The target is a cytochrome c from Sphingobacterium, possibly a single domain of a larger protein. The site is mostly loop, bordered by a little helix and strand, and it offers a mix of exposed backbone, hydrophobic patches and charged side chains.

Target sequence: MQYATNGQKIYVKHCQNCHGANGEGLGKLYPPLTDANFLNENRSKLACIVKNGMSGEIKVNNTLFNQQMPGVPELSSVDIAYVLTYVTTYFGDSKTHFKKEEIEDFLKNCK

The binder is an antibody Fv, starting from: VH: QVQLVQSGAEVKKPGSSVKVSCKASGGTFRYLPTSWVRQAPGQGLEWMGWILPVHGKTNYAQKFQGRVIITADESSNTAYMELNSLKSEDTAVYYCAKIRRPNSPDDDEDYGGAFPIWGQGTMVTVSS VL: DIVLTQTPLSLPVSLGDQASISCRSSQSYIDYYGENTLHWYLQKPGQSPKLLIYKASNRASGVPDRFSGSGSGTDFTLKISRVEAEDLGVYFCSQTDLDLITTFGAGTKLELK

Predicted complex (target, then binder):
Amino acid sequence: MQYATNGQKIYVKHCQNCHGANGEGLGKLYPPLTDANFLNENRSKLACIVKNGMSGEIKVNNTLFNQQMPGVPELSSVDIAYVLTYVTTYFGDSKTHFKKEEIEDFLKNCK
Amino acid sequence: QVQLVQSGAEVKKPGSSVKVSCKASGGTFRYLPTSWVRQAPGQGLEWMGWILPVHGKTNYAQKFQGRVIITADESSNTAYMELNSLKSEDTAVYYCAKIRRPNSPDDDEDYGGAFPIWGQGTMVTVSS
Amino acid sequence: DIVLTQTPLSLPVSLGDQASISCRSSQSYIDYYGENTLHWYLQKPGQSPKLLIYKASNRASGVPDRFSGSGSGTDFTLKISRVEAEDLGVYFCSQTDLDLITTFGAGTKLELK
Repeated sequence: MQYATNGQKIYVKHCQNCHGANGEGLGKLYPPLTDANFLNENRSKLACIVKNGMSGEIKVNNTLFNQQMPGVPELSSVDIAYVLTYVTTYFGDSKTHFKKEEIEDFLKNCK
Repeated sequence: QVQLVQSGAEVKKPGSSVKVSCKASGGTFRYLPTSWVRQAPGQGLEWMGWILPVHGKTNYAQKFQGRVIITADESSNTAYMELNSLKSEDTAVYYCAKIRRPNSPDDDEDYGGAFPIWGQGTMVTVSS
Repeated sequence: DIVLTQTPLSLPVSLGDQASISCRSSQSYIDYYGENTLHWYLQKPGQSPKLLIYKASNRASGVPDRFSGSGSGTDFTLKISRVEAEDLGVYFCSQTDLDLITTFGAGTKLELK
């Protein structure tokens, strides 16, 4: 309950304008966040993507996206844990939460 | 309430250019595309292109490539469509239109790229 | 390019009639979730187009339930169970692809006999 409530608030504030209230994306402009395979395969990279953004080509739902995504550097590790738990459980198929310590470890490896 | 308000009717000579404005209010401008659609008298609807303000990215219908320039001004929430080298065949009502996206998980109104929001139209008449 | 073919181009009716309008697409487009990106609009005389049906079968907000959309793949239908005077005008189907390119059908004029 707490992760869902807090994660959703962060999602609405920082992510929803592009990715949509249901993570649906928008054509080739904004990738959907509902590709469970992408989320699971990239679990260790998601924190860096949220914090620092990303650029270059990626493949989501077998569609190529080449759009720069800004990061949200002001989010704390707890906030990133909340929003990634929300995204991966509600839009993806994850049954687990992200923990603060896990996020901290992931962020050490951002390039 | 989301509204799109367009500039007024224009009468132009062949070979000139026209620039129509579309001011958005009550909604998201920066992160959603604004599309332009025209309709010649007694004819159907013809999509011209869109702009995404946050990046300035455009996509133009092939028919209008090289003649149309779509721009956006985020400070005024206004999109513009400029059509150059006007011909009598360009006589039409020009509309701007926008998509709408769900506001919350309970919102079922994912319109799939459809246009629930239209400007009032701008008549452009090209005559000598 | 997608071509949308509407039939009929003109549909004379009496008030209270059922009406049925076809839209055939030269290509099938579906979104990431397997839903069709085929939409229907009504344009009344002197007005901007108004969205009626989105993604083949979903009524837009405020659209009466006498309007229904159906179909999949390349063949789509708009039905009006009982035509009212406010329903007269030109109906357009449209399709949107992943590049957000929009195509419109030529229109079907629903008019009194």

Binder residues carry the prefix H: or L: for the heavy or light chain, and target residues have none. Numbering is sequential along each chain. Every structure and binding change here is computed by a model, and none is measured. Each round mutates the template, meaning the best design so far.

Round one changes H:Arg101 to Trp in CDR-H3. The arginine forms a salt bridge with Glu24, packs against Leu26 and hydrogen bonds to the backbone of Cys18, His19 and Gly25. With tryptophan, the binder is predicted to hold the target less firmly, so the template stays. The new ring finds no stable contact, and the binder shifts on the target. Tryptophan has no charge and only one side-chain donor, so it probably cannot replace that network.

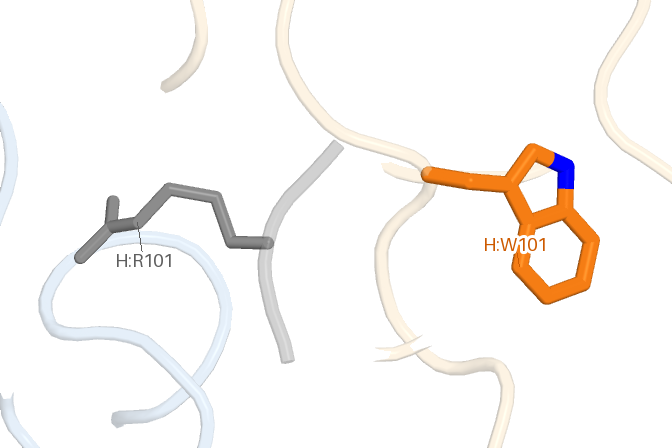
H:Arg101 to Trp with the old binder laid onto the new pose, the old side chain gray and the new one orange; target residues, blue in close-ups, are too distant to draw. Throughout, dashed lines are the polar contacts of just the one model drawn; the text goes by what most predictions agree on, which may be fewer bonds.

Round two takes the same residue, with its salt bridge and backbone bonds, from H:Arg101 to Tyr. The variant's predicted affinity is lower than the template's, and it is set aside. Tyrosine makes no lasting contact, the pose moves, and H:Asn103 loses its bond to Gln16. A lone hydroxyl seems a poor substitute for a guanidinium group that reaches several acceptors at once.

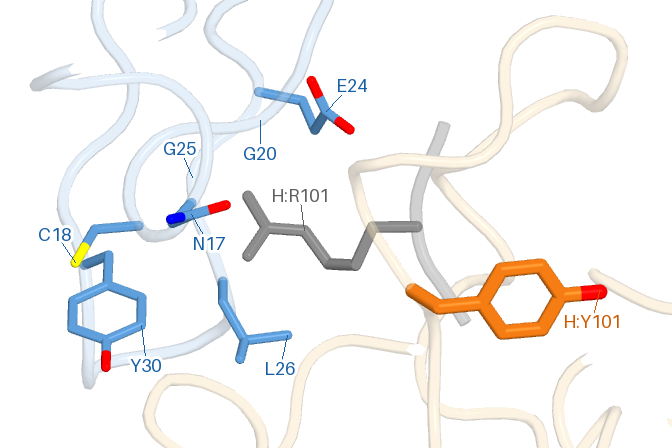
H:Arg101 to Tyr, shown with Asn17, Cys18, Glu24, Gly25 and Leu26.

Round three changes H:Ser104 to Ile, further along CDR-H3, where the serine only grazes Ala21 and Asn22. Once isoleucine is introduced, the modelled interaction remains about the same, and the mutation is not kept. Isoleucine grazes the same residues, apparently with too little surface nearby to bury itself against.

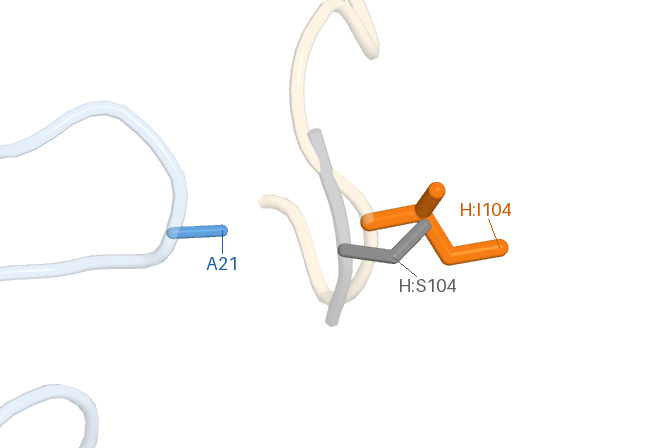
H:Ser104 to Ile, shown with Ala21.

Round four pairs H:Val54 to Met in CDR-H2 with L:Tyr32 to His in CDR-L1. The valine just brushes Tyr30. The tyrosine hydrogen bonds to the Gly27 backbone and rests against Gly27, Pro32, Asn61 and Phe65. With both mutations, the binder is predicted to grip more firmly, and it becomes the template.

Methionine reaches Cys18 and Pro70, as suits a longer, flexible hydrophobic side chain. Histidine keeps the Gly27 bond, packs against Pro32, Thr63 and Phe65, and bonds through its own backbone to Asn61. Either mutation, or both, could account for the gain.

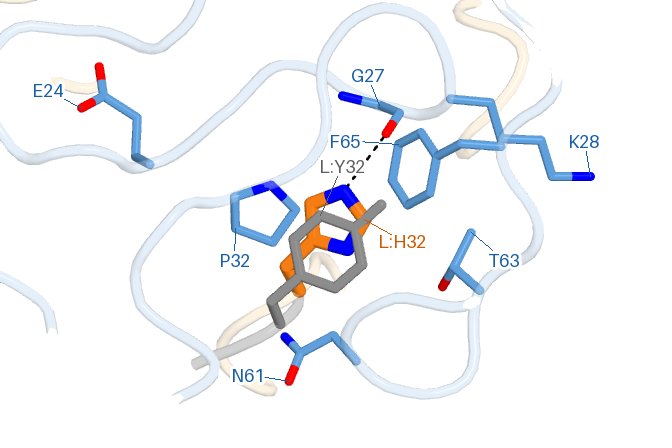
L:Tyr32 to His, shown with Gly27, Pro32, Asn61, Thr63 and Phe65.

Round five combines H:Ile99 to Val with L:His32 to Phe. The isoleucine sits against Leu26, while the histidine bonds to Gly27 and Asn61 and lies on Pro32, Thr63 and Phe65. The variant's affinity comes out lower in the model, so both mutations are dropped. The shorter valine hardly reaches Leu26. Phenylalanine still packs but has no polar group to offer Gly27, and H:Arg101 loses its bond to His19. Any of these losses may contribute.

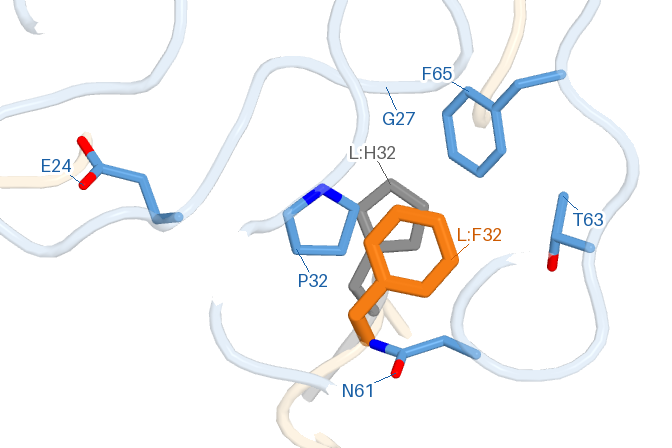
L:His32 to Phe, shown with Gly27, Pro32, Asn61, Thr63 and Phe65.

Round six changes H:His55 to Tyr in CDR-H2. In the template, this histidine leans on Gln67 and hydrogen bonds to the Gln68 backbone. Once tyrosine is introduced, the predicted interaction strengthens, and the mutation carries forward. Tyrosine makes the same contacts, while neighboring H:Met54 now also packs against Tyr30. The larger ring may settle the loop more snugly, though its own contacts do not explain the gain.

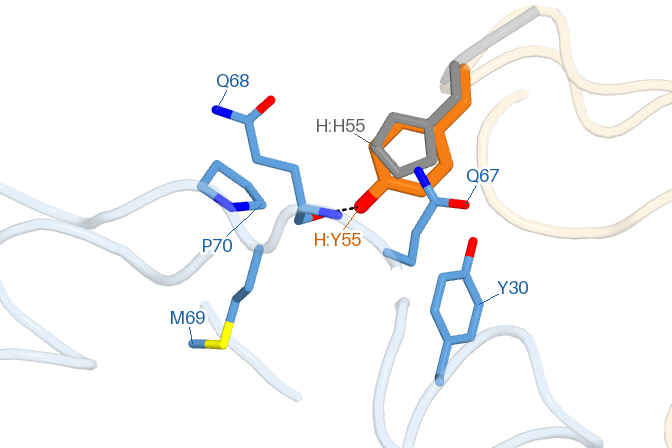
H:His55 to Tyr, shown with Tyr30, Gln67, Gln68, Met69 and Pro70.

Round seven tries H:Ser104 to Lys together with L:Tyr33 to His. The serine skims Ala21 and Asn22. The tyrosine packs against Glu24 and Thr34, and hydrogen bonds to Thr34 and the backbone of Gly23 and Glu24. With this pair, the binder is expected to hold on about as firmly, and the template stands. Lysine stays as peripheral as serine, and histidine retains only the Glu24 contacts. New contacts from H:Pro102 to Glu24 and H:Asp106 to Asn22 may compensate, or the lost ones may matter little.

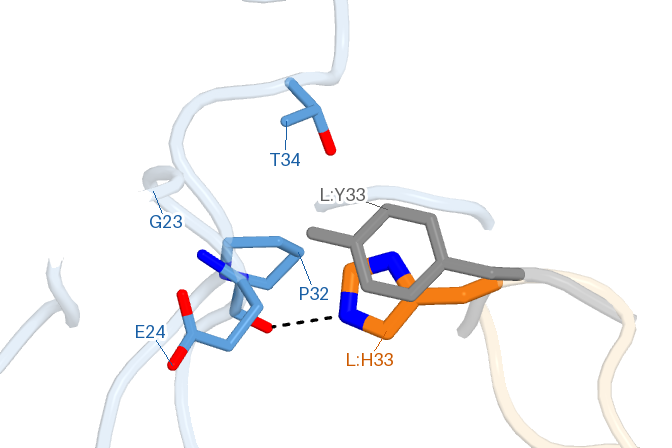
L:Tyr33 to His, shown with Gly23, Glu24, Pro32 and Thr34.

Round eight makes two CDR-H2 mutations, H:Tyr55 to Glu and H:Lys57 to Met. The tyrosine engages Gln67 and Gln68, while the lysine lies along Leu29 and hydrogen bonds to Gln67. The variant's computed affinity falls below the template's, and neither mutation is kept. Glutamate scarcely meets the glutamines, methionine touches Gln67 without bonding to it, and H:Met54 comes off Pro70. Both replacements lack a side-chain donor, a plausible reason for the decline, although their effects cannot be separated.

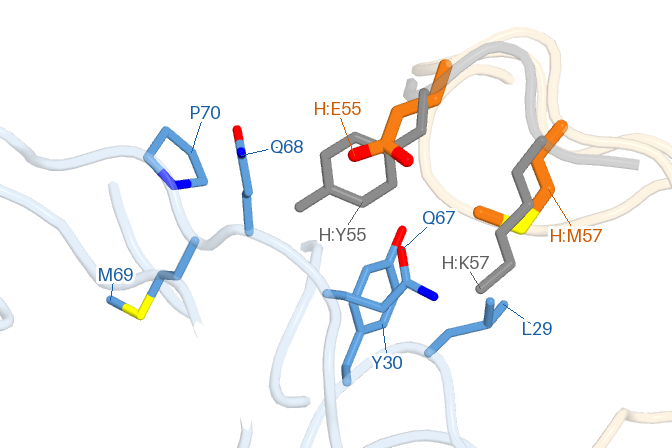
H:Tyr55 to Glu and H:Lys57 to Met, shown with Leu29, Tyr30, Gln67, Gln68 and Pro70.

Round nine revisits H:Arg101 to Tyr on the updated template, where the arginine still engages Glu24 and the backbone of Cys18, His19 and Gly25. Once tyrosine is introduced, the modelled interaction weakens, so arginine stays. Again the ring finds no steady partner. H:Met54 also leaves Cys18 and H:Tyr55 loses its Gln68 bond, suggesting that the arginine helps position the wider interface.

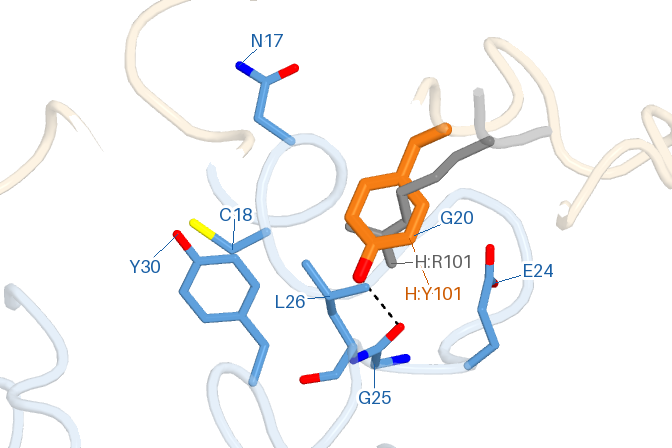
H:Arg101 to Tyr on the updated template, shown with Asn17, Cys18, Glu24, Gly25 and Leu26.

Round ten changes L:Tyr33 to Lys, replacing the ring that contacts Gly23, Glu24 and Thr34. With lysine, the binder is predicted to hold the target about as firmly, and the template is retained. Lysine makes no persistent contact, even with acidic Glu24 nearby, while L:His32 picks up a backbone bond to Asn61. Together with round seven, this suggests that the tyrosine contributes less than its contacts imply.

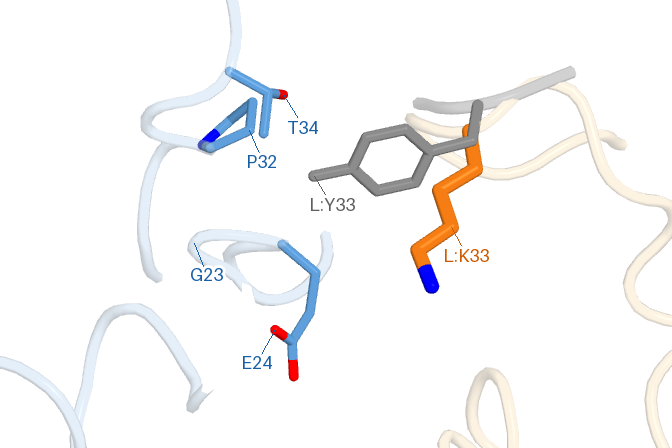
L:Tyr33 to Lys, shown with Gly23, Glu24, Pro32 and Thr34.

Round eleven changes H:Thr28 to Asn in CDR-H1, where the threonine lightly touches Asn17. The variant's predicted affinity is essentially the template's, and it is not adopted. Asparagine touches Asn17 just as lightly, so this looks like an exchange of small polar residues at the rim.

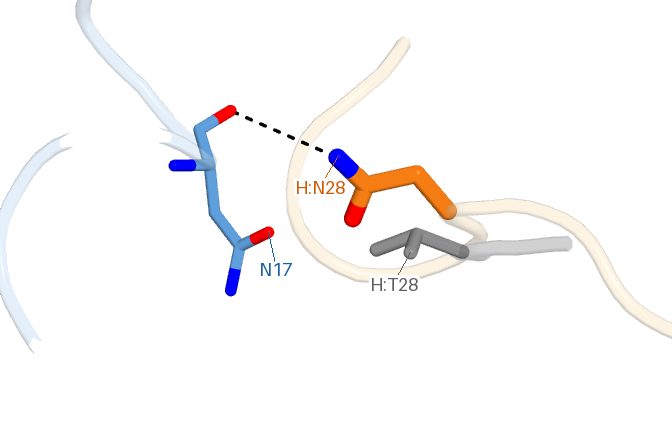
H:Thr28 to Asn, shown with Asn17.

Round twelve changes H:Gly113 to Tyr in CDR-H3. The glycine has no stable contact with the target. Once tyrosine is introduced, the computed interaction strengthens, and this becomes the template. The ring packs against Leu26 and Gly27, and the residue hydrogen bonds to the Gly27 backbone. Because Gly27 has no side chain, its backbone is accessible to a flat ring with a polar tip. The tyrosine probably fills unused space without displacing existing contacts.

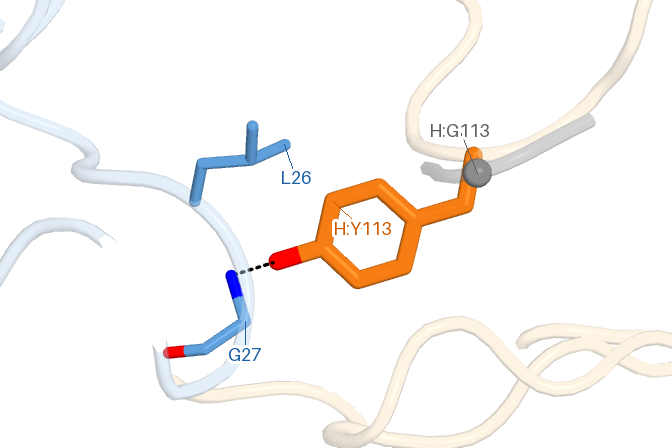
H:Gly113 to Tyr, shown with Leu26 and Gly27.

Round thirteen combines H:Arg101 to Gly with L:Leu98 to Val in CDR-L3. The arginine pairs with Glu24 and bonds to the backbone of Asn17, Cys18, His19 and Gly25. The leucine packs against Gly27 and Lys28 and shares a backbone hydrogen bond with Lys28. With these mutations, the binder is predicted to hold the target far less firmly, and both are discarded.

Valine keeps the Lys28 contacts but loses Gly27. Glycine keeps none of the arginine's contacts, and H:Asp110 now sits against Glu24, bringing negative charges together. The earlier substitutions make the missing arginine the likelier cause, though valine is never tested alone.

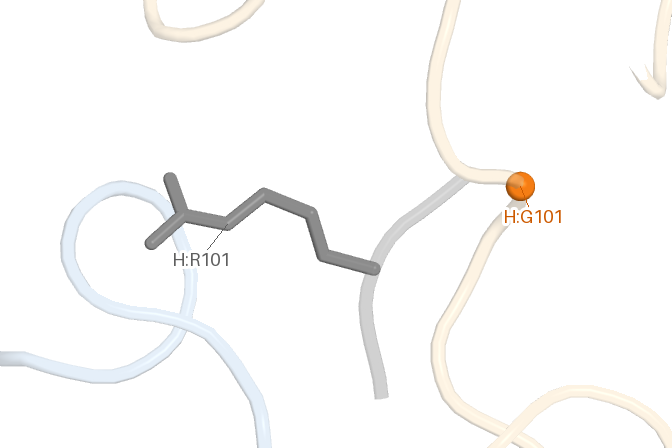
H:Arg101 to Gly, with the old binder laid onto the new pose and no target residue near enough to draw.

Round fourteen changes H:Pro105 to Arg in CDR-H3, where the proline makes glancing contact with Gln8, Ala21, Asn22 and Tyr86. The variant's modelled affinity is about the same, leaving the template in place. Arginine only brushes Ala21, Asn22, Tyr86 and Phe91, none of which offers an opposite charge.

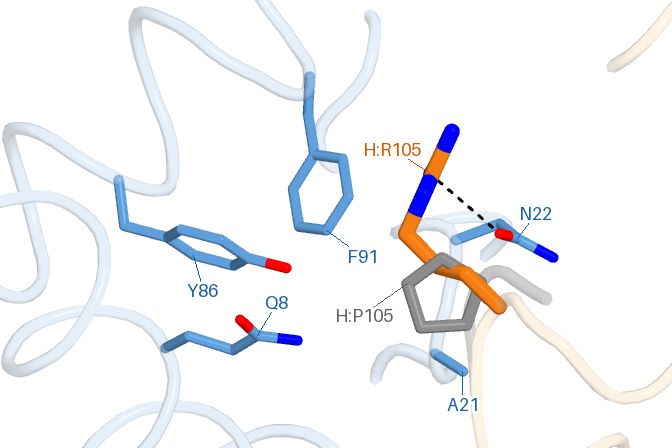
H:Pro105 to Arg, shown with Gln8, Ala21, Asn22, Tyr86 and Phe91.

The best design is the one from round twelve, carrying H:Val54 to Met, H:His55 to Tyr, H:Gly113 to Tyr and L:Tyr32 to His. It is predicted to bind far better than the starting antibody, with a confidently modelled interface.

Its sequence is: VH: QVQLVQSGAEVKKPGSSVKVSCKASGGTFRYLPTSWVRQAPGQGLEWMGWILPMYGKTNYAQKFQGRVIITADESSNTAYMELNSLKSEDTAVYYCAKIRRPNSPDDDEDYGYAFPIWGQGTMVTVSS VL: DIVLTQTPLSLPVSLGDQASISCRSSQSYIDHYGENTLHWYLQKPGQSPKLLIYKASNRASGVPDRFSGSGSGTDFTLKISRVEAEDLGVYFCSQTDLDLITTFGAGTKLELK

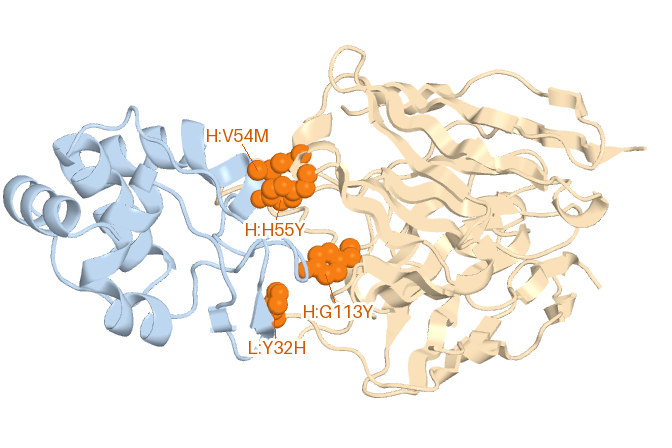
The final complex, with the target pale blue, the binder pale orange and the side chains that differ from the start as orange spheres.

Above all, the predictions favor arginine at H:101, where it pairs with Glu24 and donates hydrogen bonds to the surrounding target backbone. They also favor tyrosine at H:113 against Leu26 and Gly27, and at H:55 against Gln67 and Gln68. Evidence from paired mutations supports, less directly, a long hydrophobic side chain at H:54, a ring able to hydrogen bond at L:32, isoleucine at H:99 and lysine at H:57. The untested H:Trp50, H:Leu52 and L:Leu100 cover Leu29, Tyr30 and Leu26, while L:Asp99 pairs with Lys28.

The models argue against aromatic residues or glycine at H:101, and caution against removing the donors that face Gly27, Gln67 and Gln68. The substitutions tried at H:28, H:104, H:105 and L:33 make little predicted difference. The favored binder pairs hydrophobic packing with hydrogen bonds to the exposed backbone of the target's loops.